# Side-chain recognition between a minibinder and TabA

The starting design was a 93-residue minibinder that lay against the toxin-antitoxin biofilm protein TabA of Faecalibacterium through three helices and a terminal loop.

Target sequence: MICDTLDQLHLYKGFHKNLDTAIAFLAAHPLDTLPLGRTEVDGDEVFINVMDADLKPHTGSHAEYHRLYADLQIDLTGGEGWGYETAPGTEVEPYQPDIGKKDSEDAVFGALGEGRFVLFFPGELHRPGVEMPGCDRVRKAVVKIKMEDKYHG

Starting binder sequence: GIDLEGFDVSNADDVRRLAEEIKRVYAREVEESEELRRKFDKVAALLEDGHPRLAAQWLSIILRLNLGDVEDANRLNLIYLEQQGYPSSRDLQ

Structure prediction before any mutation:
């Protein structure tokens, strides 16, 4: 996982071709120009989902993970907490591509808001959309970055 | 595995030593992949530019995505987050 300021995002170029595509797109397109819904940056290799989301307590939702895509998450308005889950967790439903859900109680907590990003890699158990004092709703972009072409455990 | 005892993500010498240990443990993978060698060259360049924490993050990504060493990548992530002052659920109760 990576958490940093958006002005440092360019320093992560050169690691993965699809991450480079995402970084280049975000550099060329101001965040306030991103429409609600899906924007295809490079078909299914890189795309952006913009949504309005209600925030919940850390215990009020399941942790999630992906097998094919990394999540580069940015709040467009408002701010949210996130958990990087440290326990193995317990599967709450059969895995359905490209999302698994687990119950987990151990986490490291961070904040996401204006001028920051968090990047969760395939297989990393995380909990986005955590409420914080003064934060109960956000508009957010989730950049989906394909890094795997087959499932990993 | 990778020895992370006493590792400091903000100490450029520690991060440099970790990069060399990973290359030693995975010497075959490094020899067989020009892409992987270029990524370690980027780590070295970040260290020379005074970005030890960013270089440590690059090593975590290399461990996970290039080397499939998920356990060591997770351990490095937790050390990084702890040393940046991120609270854990264990620290709260």

All structures and binding effects described here were predicted by computation, and none is an experimental finding.

The binder's fourth helix presented Leu54, Trp58, Ile61, Ile62 and Leu65 to a largely nonpolar patch formed by target Ile2, Leu11, Tyr12, Phe15 and Phe121. Its third helix also reached target Phe15, its fifth covered target Tyr84, and its terminal loop formed backbone hydrogen bonds with target Ala107 and Phe109. Each round made one substitution in the baseline, the best binder up to that point.

## Round 1: position 54

Leu54 to Phe was predicted to benefit binding. The leucine had rested against target Leu11 and Tyr12; the ring kept both and extended to target Gln8. Binder Trp58 also gained a hydrogen bond to the backbone of target Leu11, although hydrogen bonds elsewhere were lost. Greater reach along the target helix plausibly helped, and Phe54 entered the baseline.

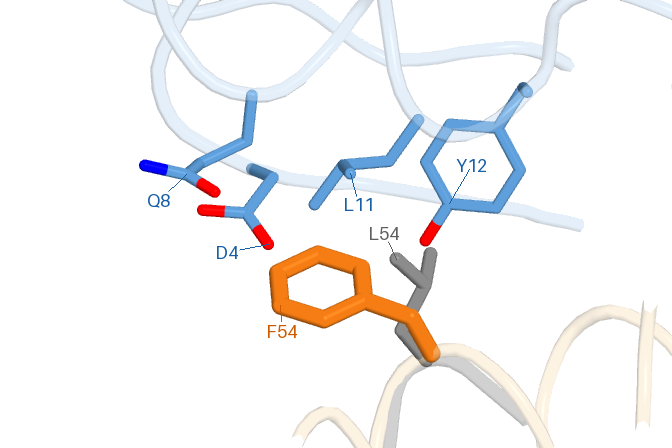
Leu54 (gray) to Phe (orange), with target Asp4, Gln8, Leu11 and Tyr12 (blue). Each close-up shows one of several predicted models, with close polar atoms joined by dashes; the text follows the consensus of the predictions, so the two can differ.

## Round 2: position 39

Lys39 to Phe was, as modelled, a non-event for binding. The third-helix lysine had both touched target Phe15 and hydrogen-bonded to its backbone. The ring, which has no donor, kept only the packing, while the backbone of binder Leu65 gained a bond to target His152. Lys39 stayed.

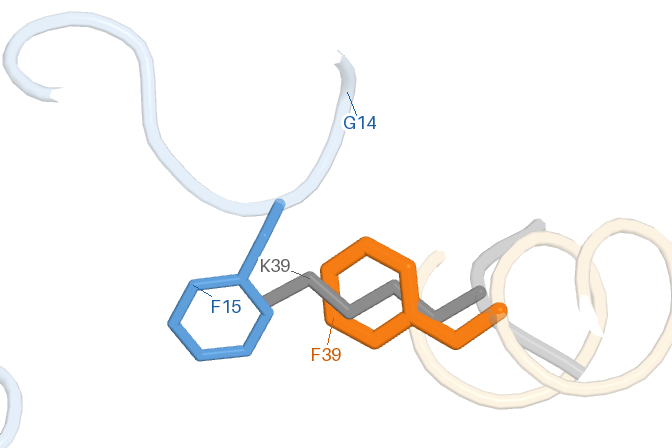
Lys39 to Phe, beside target Gly14 and Phe15.

## Round 3: position 39

The calculation placed Lys39 to Tyr below the baseline. Tyrosine preserved both the packing and the hydrogen bond with target Phe15, and the bond to target His152 appeared again. These contacts did not explain the decline, and lysine was retained.

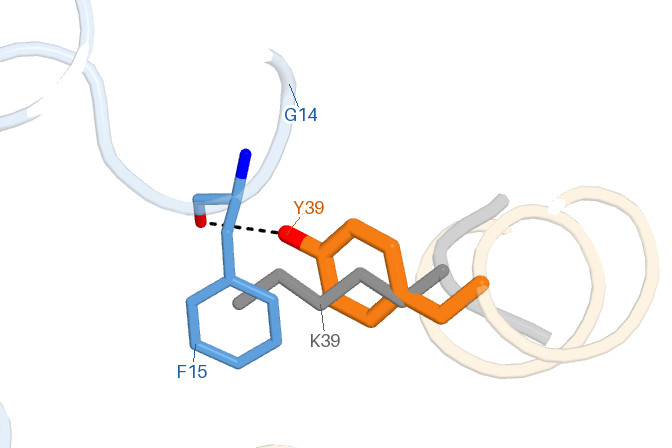
Lys39 to Tyr, beside target Gly14 and Phe15.

## Round 4: position 87

When Pro87 to Tyr was applied, binding was expected to weaken. Either residue made the same backbone hydrogen bond with target Phe109, and the aromatic ring added no contact. Proline restricts backbone rotation and may have held the loop in a shape suited to the target strand. It was kept.

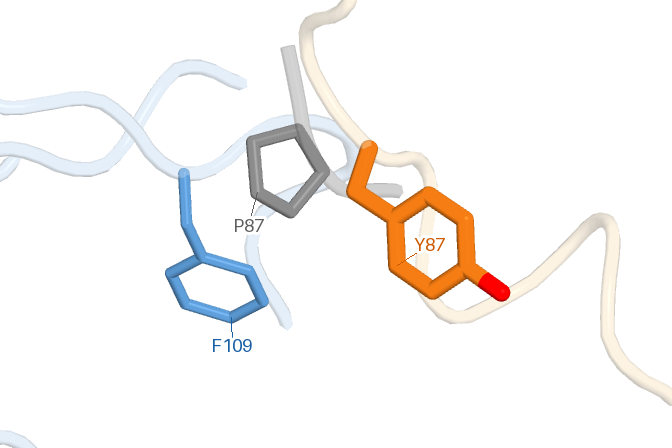
Pro87 to Tyr, next to target Phe109.

## Round 5: position 92

With Leu92 changed to Ile, the modelled binder underperformed the baseline. Leucine had only grazed target Ala107 and Val108, and isoleucine merely brushed target Phe109. The cost may have been indirect, since binder Arg90 lost its salt bridge to target Glu85 and its contact with target Ala107. Leu92 remained.

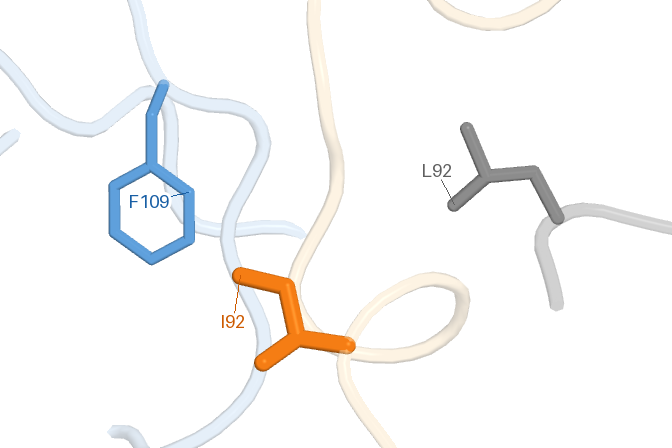
Leu92 to Ile near target Phe109, with the old binder laid onto the new pose.

## Round 6: position 57

The prediction for Gln57 to Ser was essentially unaltered binding. Glutamine had leaned on target Tyr12 from the fourth helix; serine kept that contact and added a hydrogen bond to it. Gains and losses in the terminal loop accompanied the exchange. A small polar residue seemed adequate here, but the baseline stood.

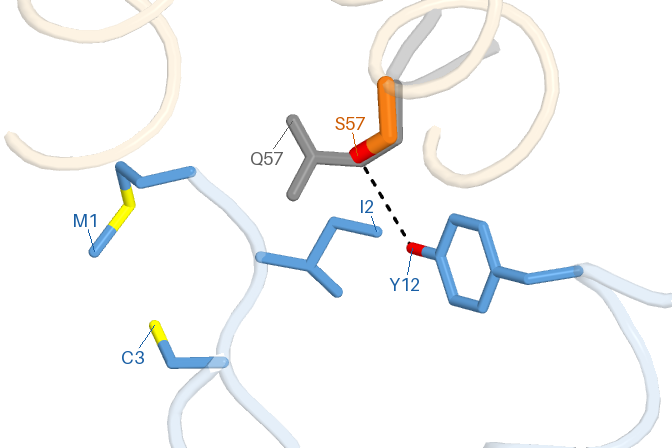
Gln57 to Ser, with target Met1, Ile2, Cys3 and Tyr12.

## Round 7: position 65

Leu65 to Ala was predicted to be detrimental to binding. Leucine had spanned target Phe15 and Phe121, whereas alanine touched target Phe15 and Tyr151. The methyl group no longer reached across the aromatic pair, though that alone did not establish the cause. Leu65 was kept.

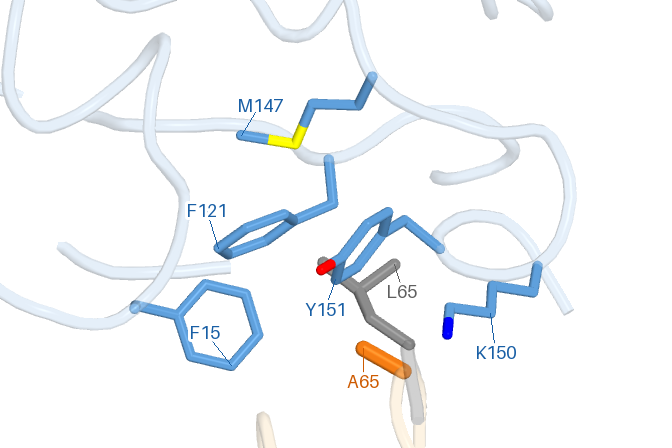
Leu65 to Ala, among target Phe15, Phe121 and Tyr151.

## Round 8: position 57

Gln57 to Leu amounted to a computed loss for binding. Leucine retained target Tyr12 and added target Ile2, but its neighbours suffered. Binder Phe54 left target Gln8, and binder Trp58 lost both its hydrogen bond to target Leu11 and its contact with target Tyr12. The branched, nonpolar side chain may have crowded them as glutamine and serine had not. Gln57 stayed.

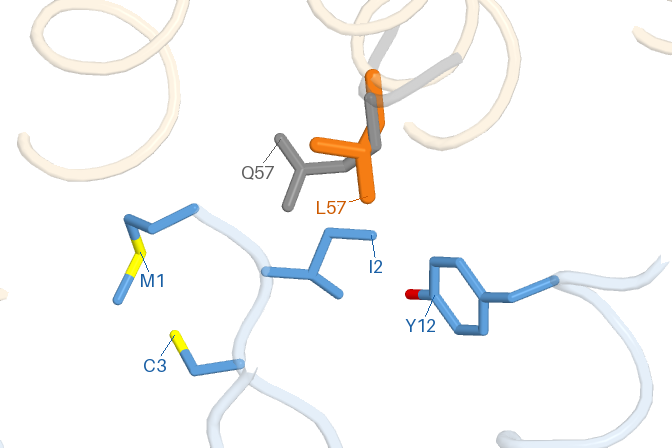
Gln57 to Leu, with target Met1, Ile2, Cys3 and Tyr12.

## Round 9: position 61

The calculation placed Ile61 to Met above the baseline. Both fourth-helix side chains met target Ile2, Tyr12, Phe15 and Phe121, and the only new contact joined binder Gln57 to target Ile2. Flexible, unbranched methionine may simply have fitted the same nonpolar surroundings better. Met61 was carried forward with Phe54.

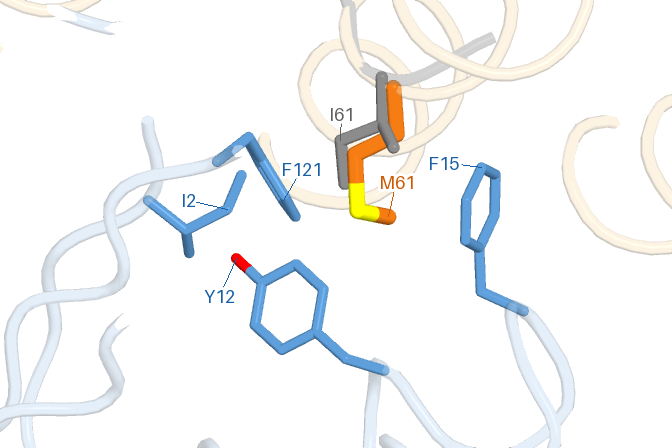
Ile61 to Met, among target Ile2, Tyr12, Phe15 and Phe121.

## Round 10: position 58

When Trp58 to Ile was applied, the predicted hold on the target weakened. The indole had lain along target Tyr12 through Phe15 and donated a hydrogen bond to the backbone of target Leu11. Isoleucine reached only target Tyr12 and Phe15, and the surrounding polar contacts rearranged. Tryptophan's combination of breadth and a donor probably suited this stretch of loop, and it was retained.

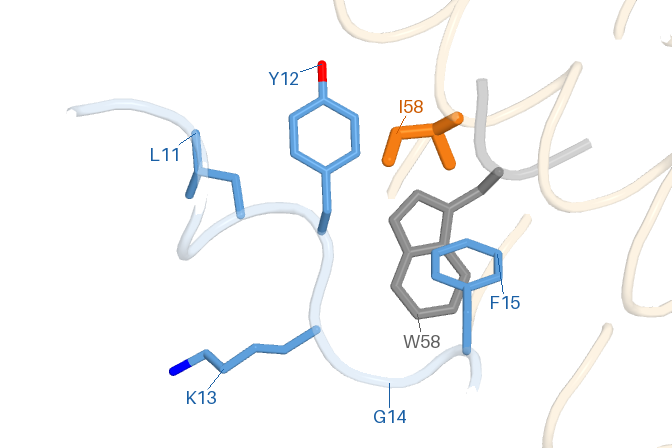
Trp58 to Ile, along target Leu11 through Phe15.

## Round 11: position 65

With Leu65 changed to Phe, the modelled binder roughly matched the baseline. The ring kept target Phe15 and Phe121 and reached onward to target Pro122 and Met147. Covering more nonpolar surface brought no evident advantage, so leucine remained.

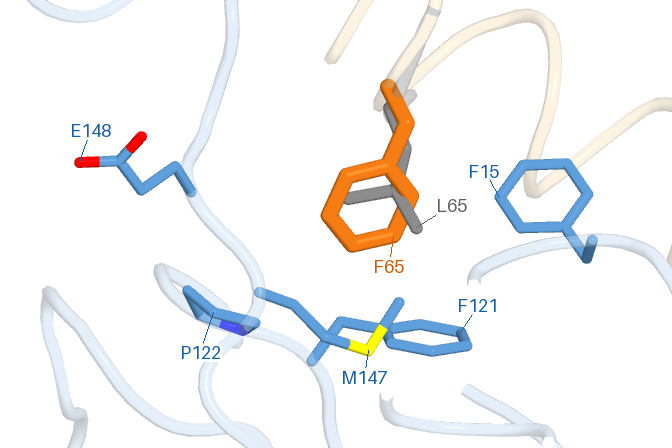
Leu65 to Phe, among target Phe15, Phe121, Pro122 and Met147.

## Round 12: position 65

The prediction for Leu65 to Gly was little change in binding. Glycine scarcely met target Phe15 and Tyr151, and both it and binder Arg64 were now out of contact with target Phe121. Since removing the side chain was tolerated, lost packing could not readily explain the alanine result. The baseline was unchanged.

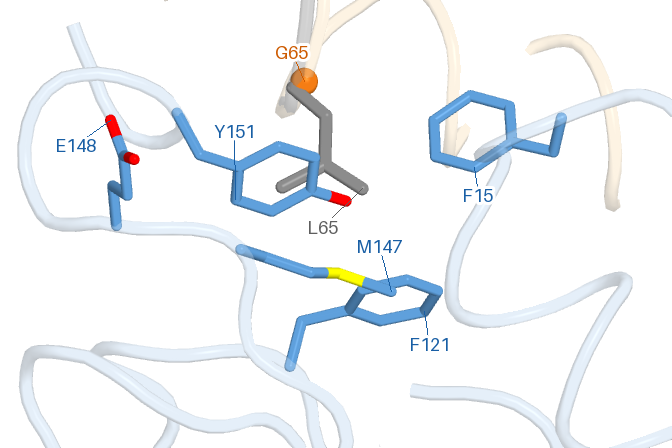
Leu65 to Gly, near target Phe15, Phe121 and Tyr151.

## Round 13: position 92

Leu92 to Val was predicted to be neutral for binding. Leucine's faint contacts gave way to no persistent contact at all. Binder Arg90 gained a salt bridge to target Glu105, while binder Pro87 lost its backbone bond to target Phe109. Position 92 seemed to contribute little directly, and valine was not adopted.

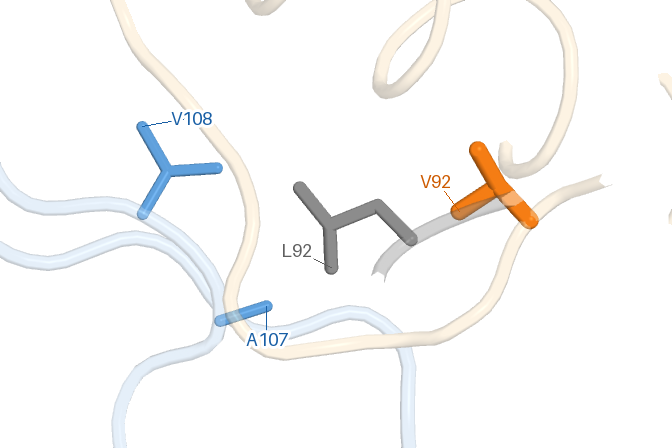
Leu92 to Val, near target Ala107 and Val108.

## Round 14: position 54

Phe54 to Arg was neither a gain nor a loss in computed binding. Arginine covered target Gln8, Leu11 and Tyr12 as the ring had, suggesting that reach mattered more than aromaticity. It formed a salt bridge with target Asp4, but binder Arg53 lost its own, so one charge pair replaced another. Phe54 stayed.

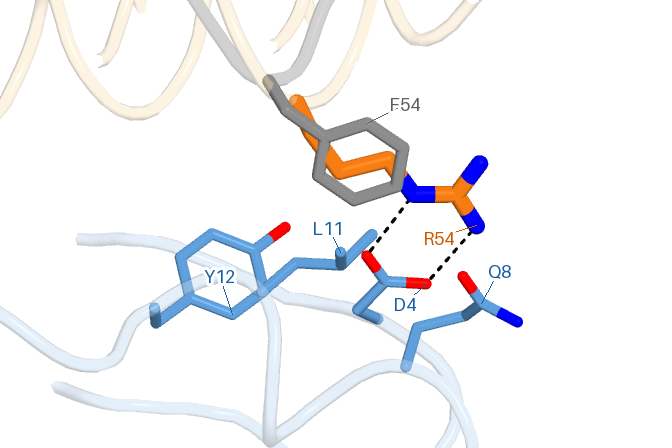
Phe54 to Arg, with target Asp4, Gln8, Leu11 and Tyr12.

## Round 15: position 65

The calculation placed Leu65 to Asn about level with the baseline. The amide, similar to leucine in shape, still touched target Phe15 and Phe121. The site apparently did not require a nonpolar residue, though Leu65 was kept.

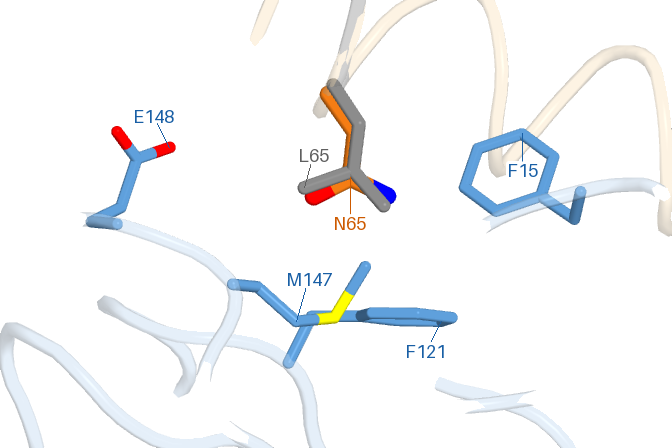
Leu65 to Asn, beside target Phe15 and Phe121.

## Round 16: position 90

When Arg90 to Gln was applied, binding was expected to persist much as before. Arginine's salt bridge to target Glu85 and contact with target Ala107 disappeared, and glutamine found no lasting partner. Binder Leu92 settled against target Phe109. Surface charge pairs compete with water, which may have made this one dispensable. The baseline kept Arg90.

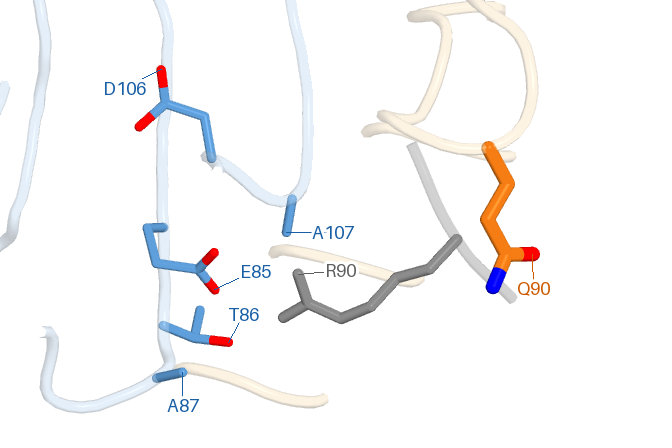
Arg90 to Gln, near target Glu85, Asp106 and Ala107.

## Round 17: position 89

With Ser89 changed to Arg, the binder appeared in the model to match the baseline. Hydrogen bonds to the backbones of target Asp106 and Ala107 survived. Arginine added a salt bridge to target Glu85 and traded packing against target Phe109 for Glu105 and Ala107. Added charge in this loop seemed to bring little, and Ser89 remained.

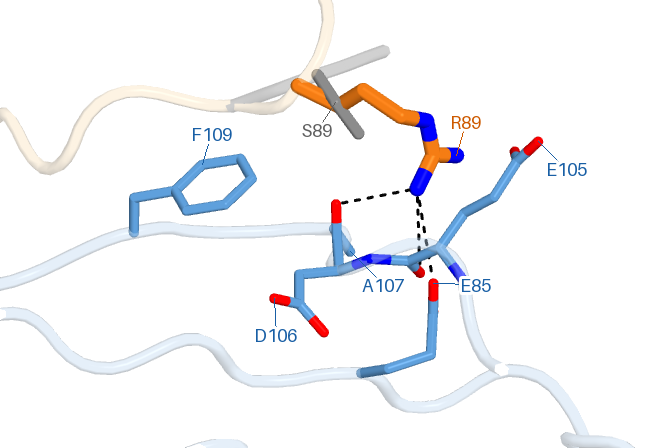
Ser89 to Arg, with target Glu85, Glu105, Asp106, Ala107 and Phe109.

## Round 18: position 81

The prediction for Leu81 to Phe was broadly unaltered binding. From the fifth helix, the ring kept target Met1 and Val108 but exchanged target Tyr84 for Ile2 and Cys3. Binder Tyr86 lost target Cys3, and several hydrogen bonds shifted. The extra bulk seemed mainly to redistribute contact, and Leu81 stayed.

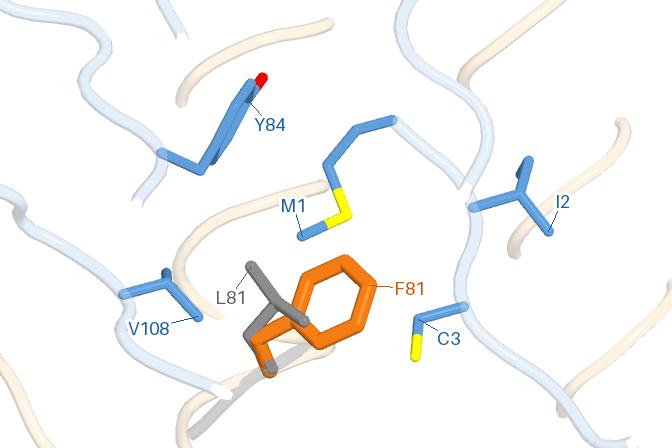
Leu81 to Phe, among target Met1, Ile2, Cys3, Tyr84 and Val108.

## What the predictions favored

The best design combined Leu54 to Phe with Ile61 to Met. Its predicted binding was far better than that of the start, and its interface was modelled with confidence.

Final binder sequence: GIDLEGFDVSNADDVRRLAEEIKRVYAREVEESEELRRKFDKVAALLEDGHPRFAAQWLSMILRLNLGDVEDANRLNLIYLEQQGYPSSRDLQ

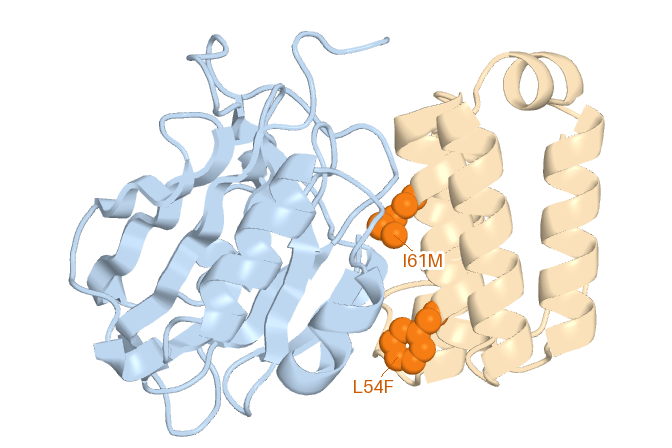
The final complex, with the target pale blue, the binder pale orange, and binder Phe54 and Met61 as orange spheres.

The predictions favored a fourth helix closely fitted around target Tyr12 and Phe15. On the binder, this meant a long side chain at 54, either Phe or Arg, a broad, hydrogen-bonding Trp at 58, a flexible Met at 61, and a polar Gln or Ser at 57. Binder Asn77, Leu78 and Leu81 covered the region around target Tyr84, while binder Pro87 and Ser89 paired with the target strand through their backbones.

The substitutions to avoid, by prediction, were Ile at 58, Leu at 57 and Tyr at 87, along with the less readily explained Tyr at 39, Ala at 65 and Ile at 92. More bulk at 65 or 81 and an added loop salt bridge brought no computed gain. TabA appeared to reward the fit of side chains in its nonpolar patch more than additional contacts around it.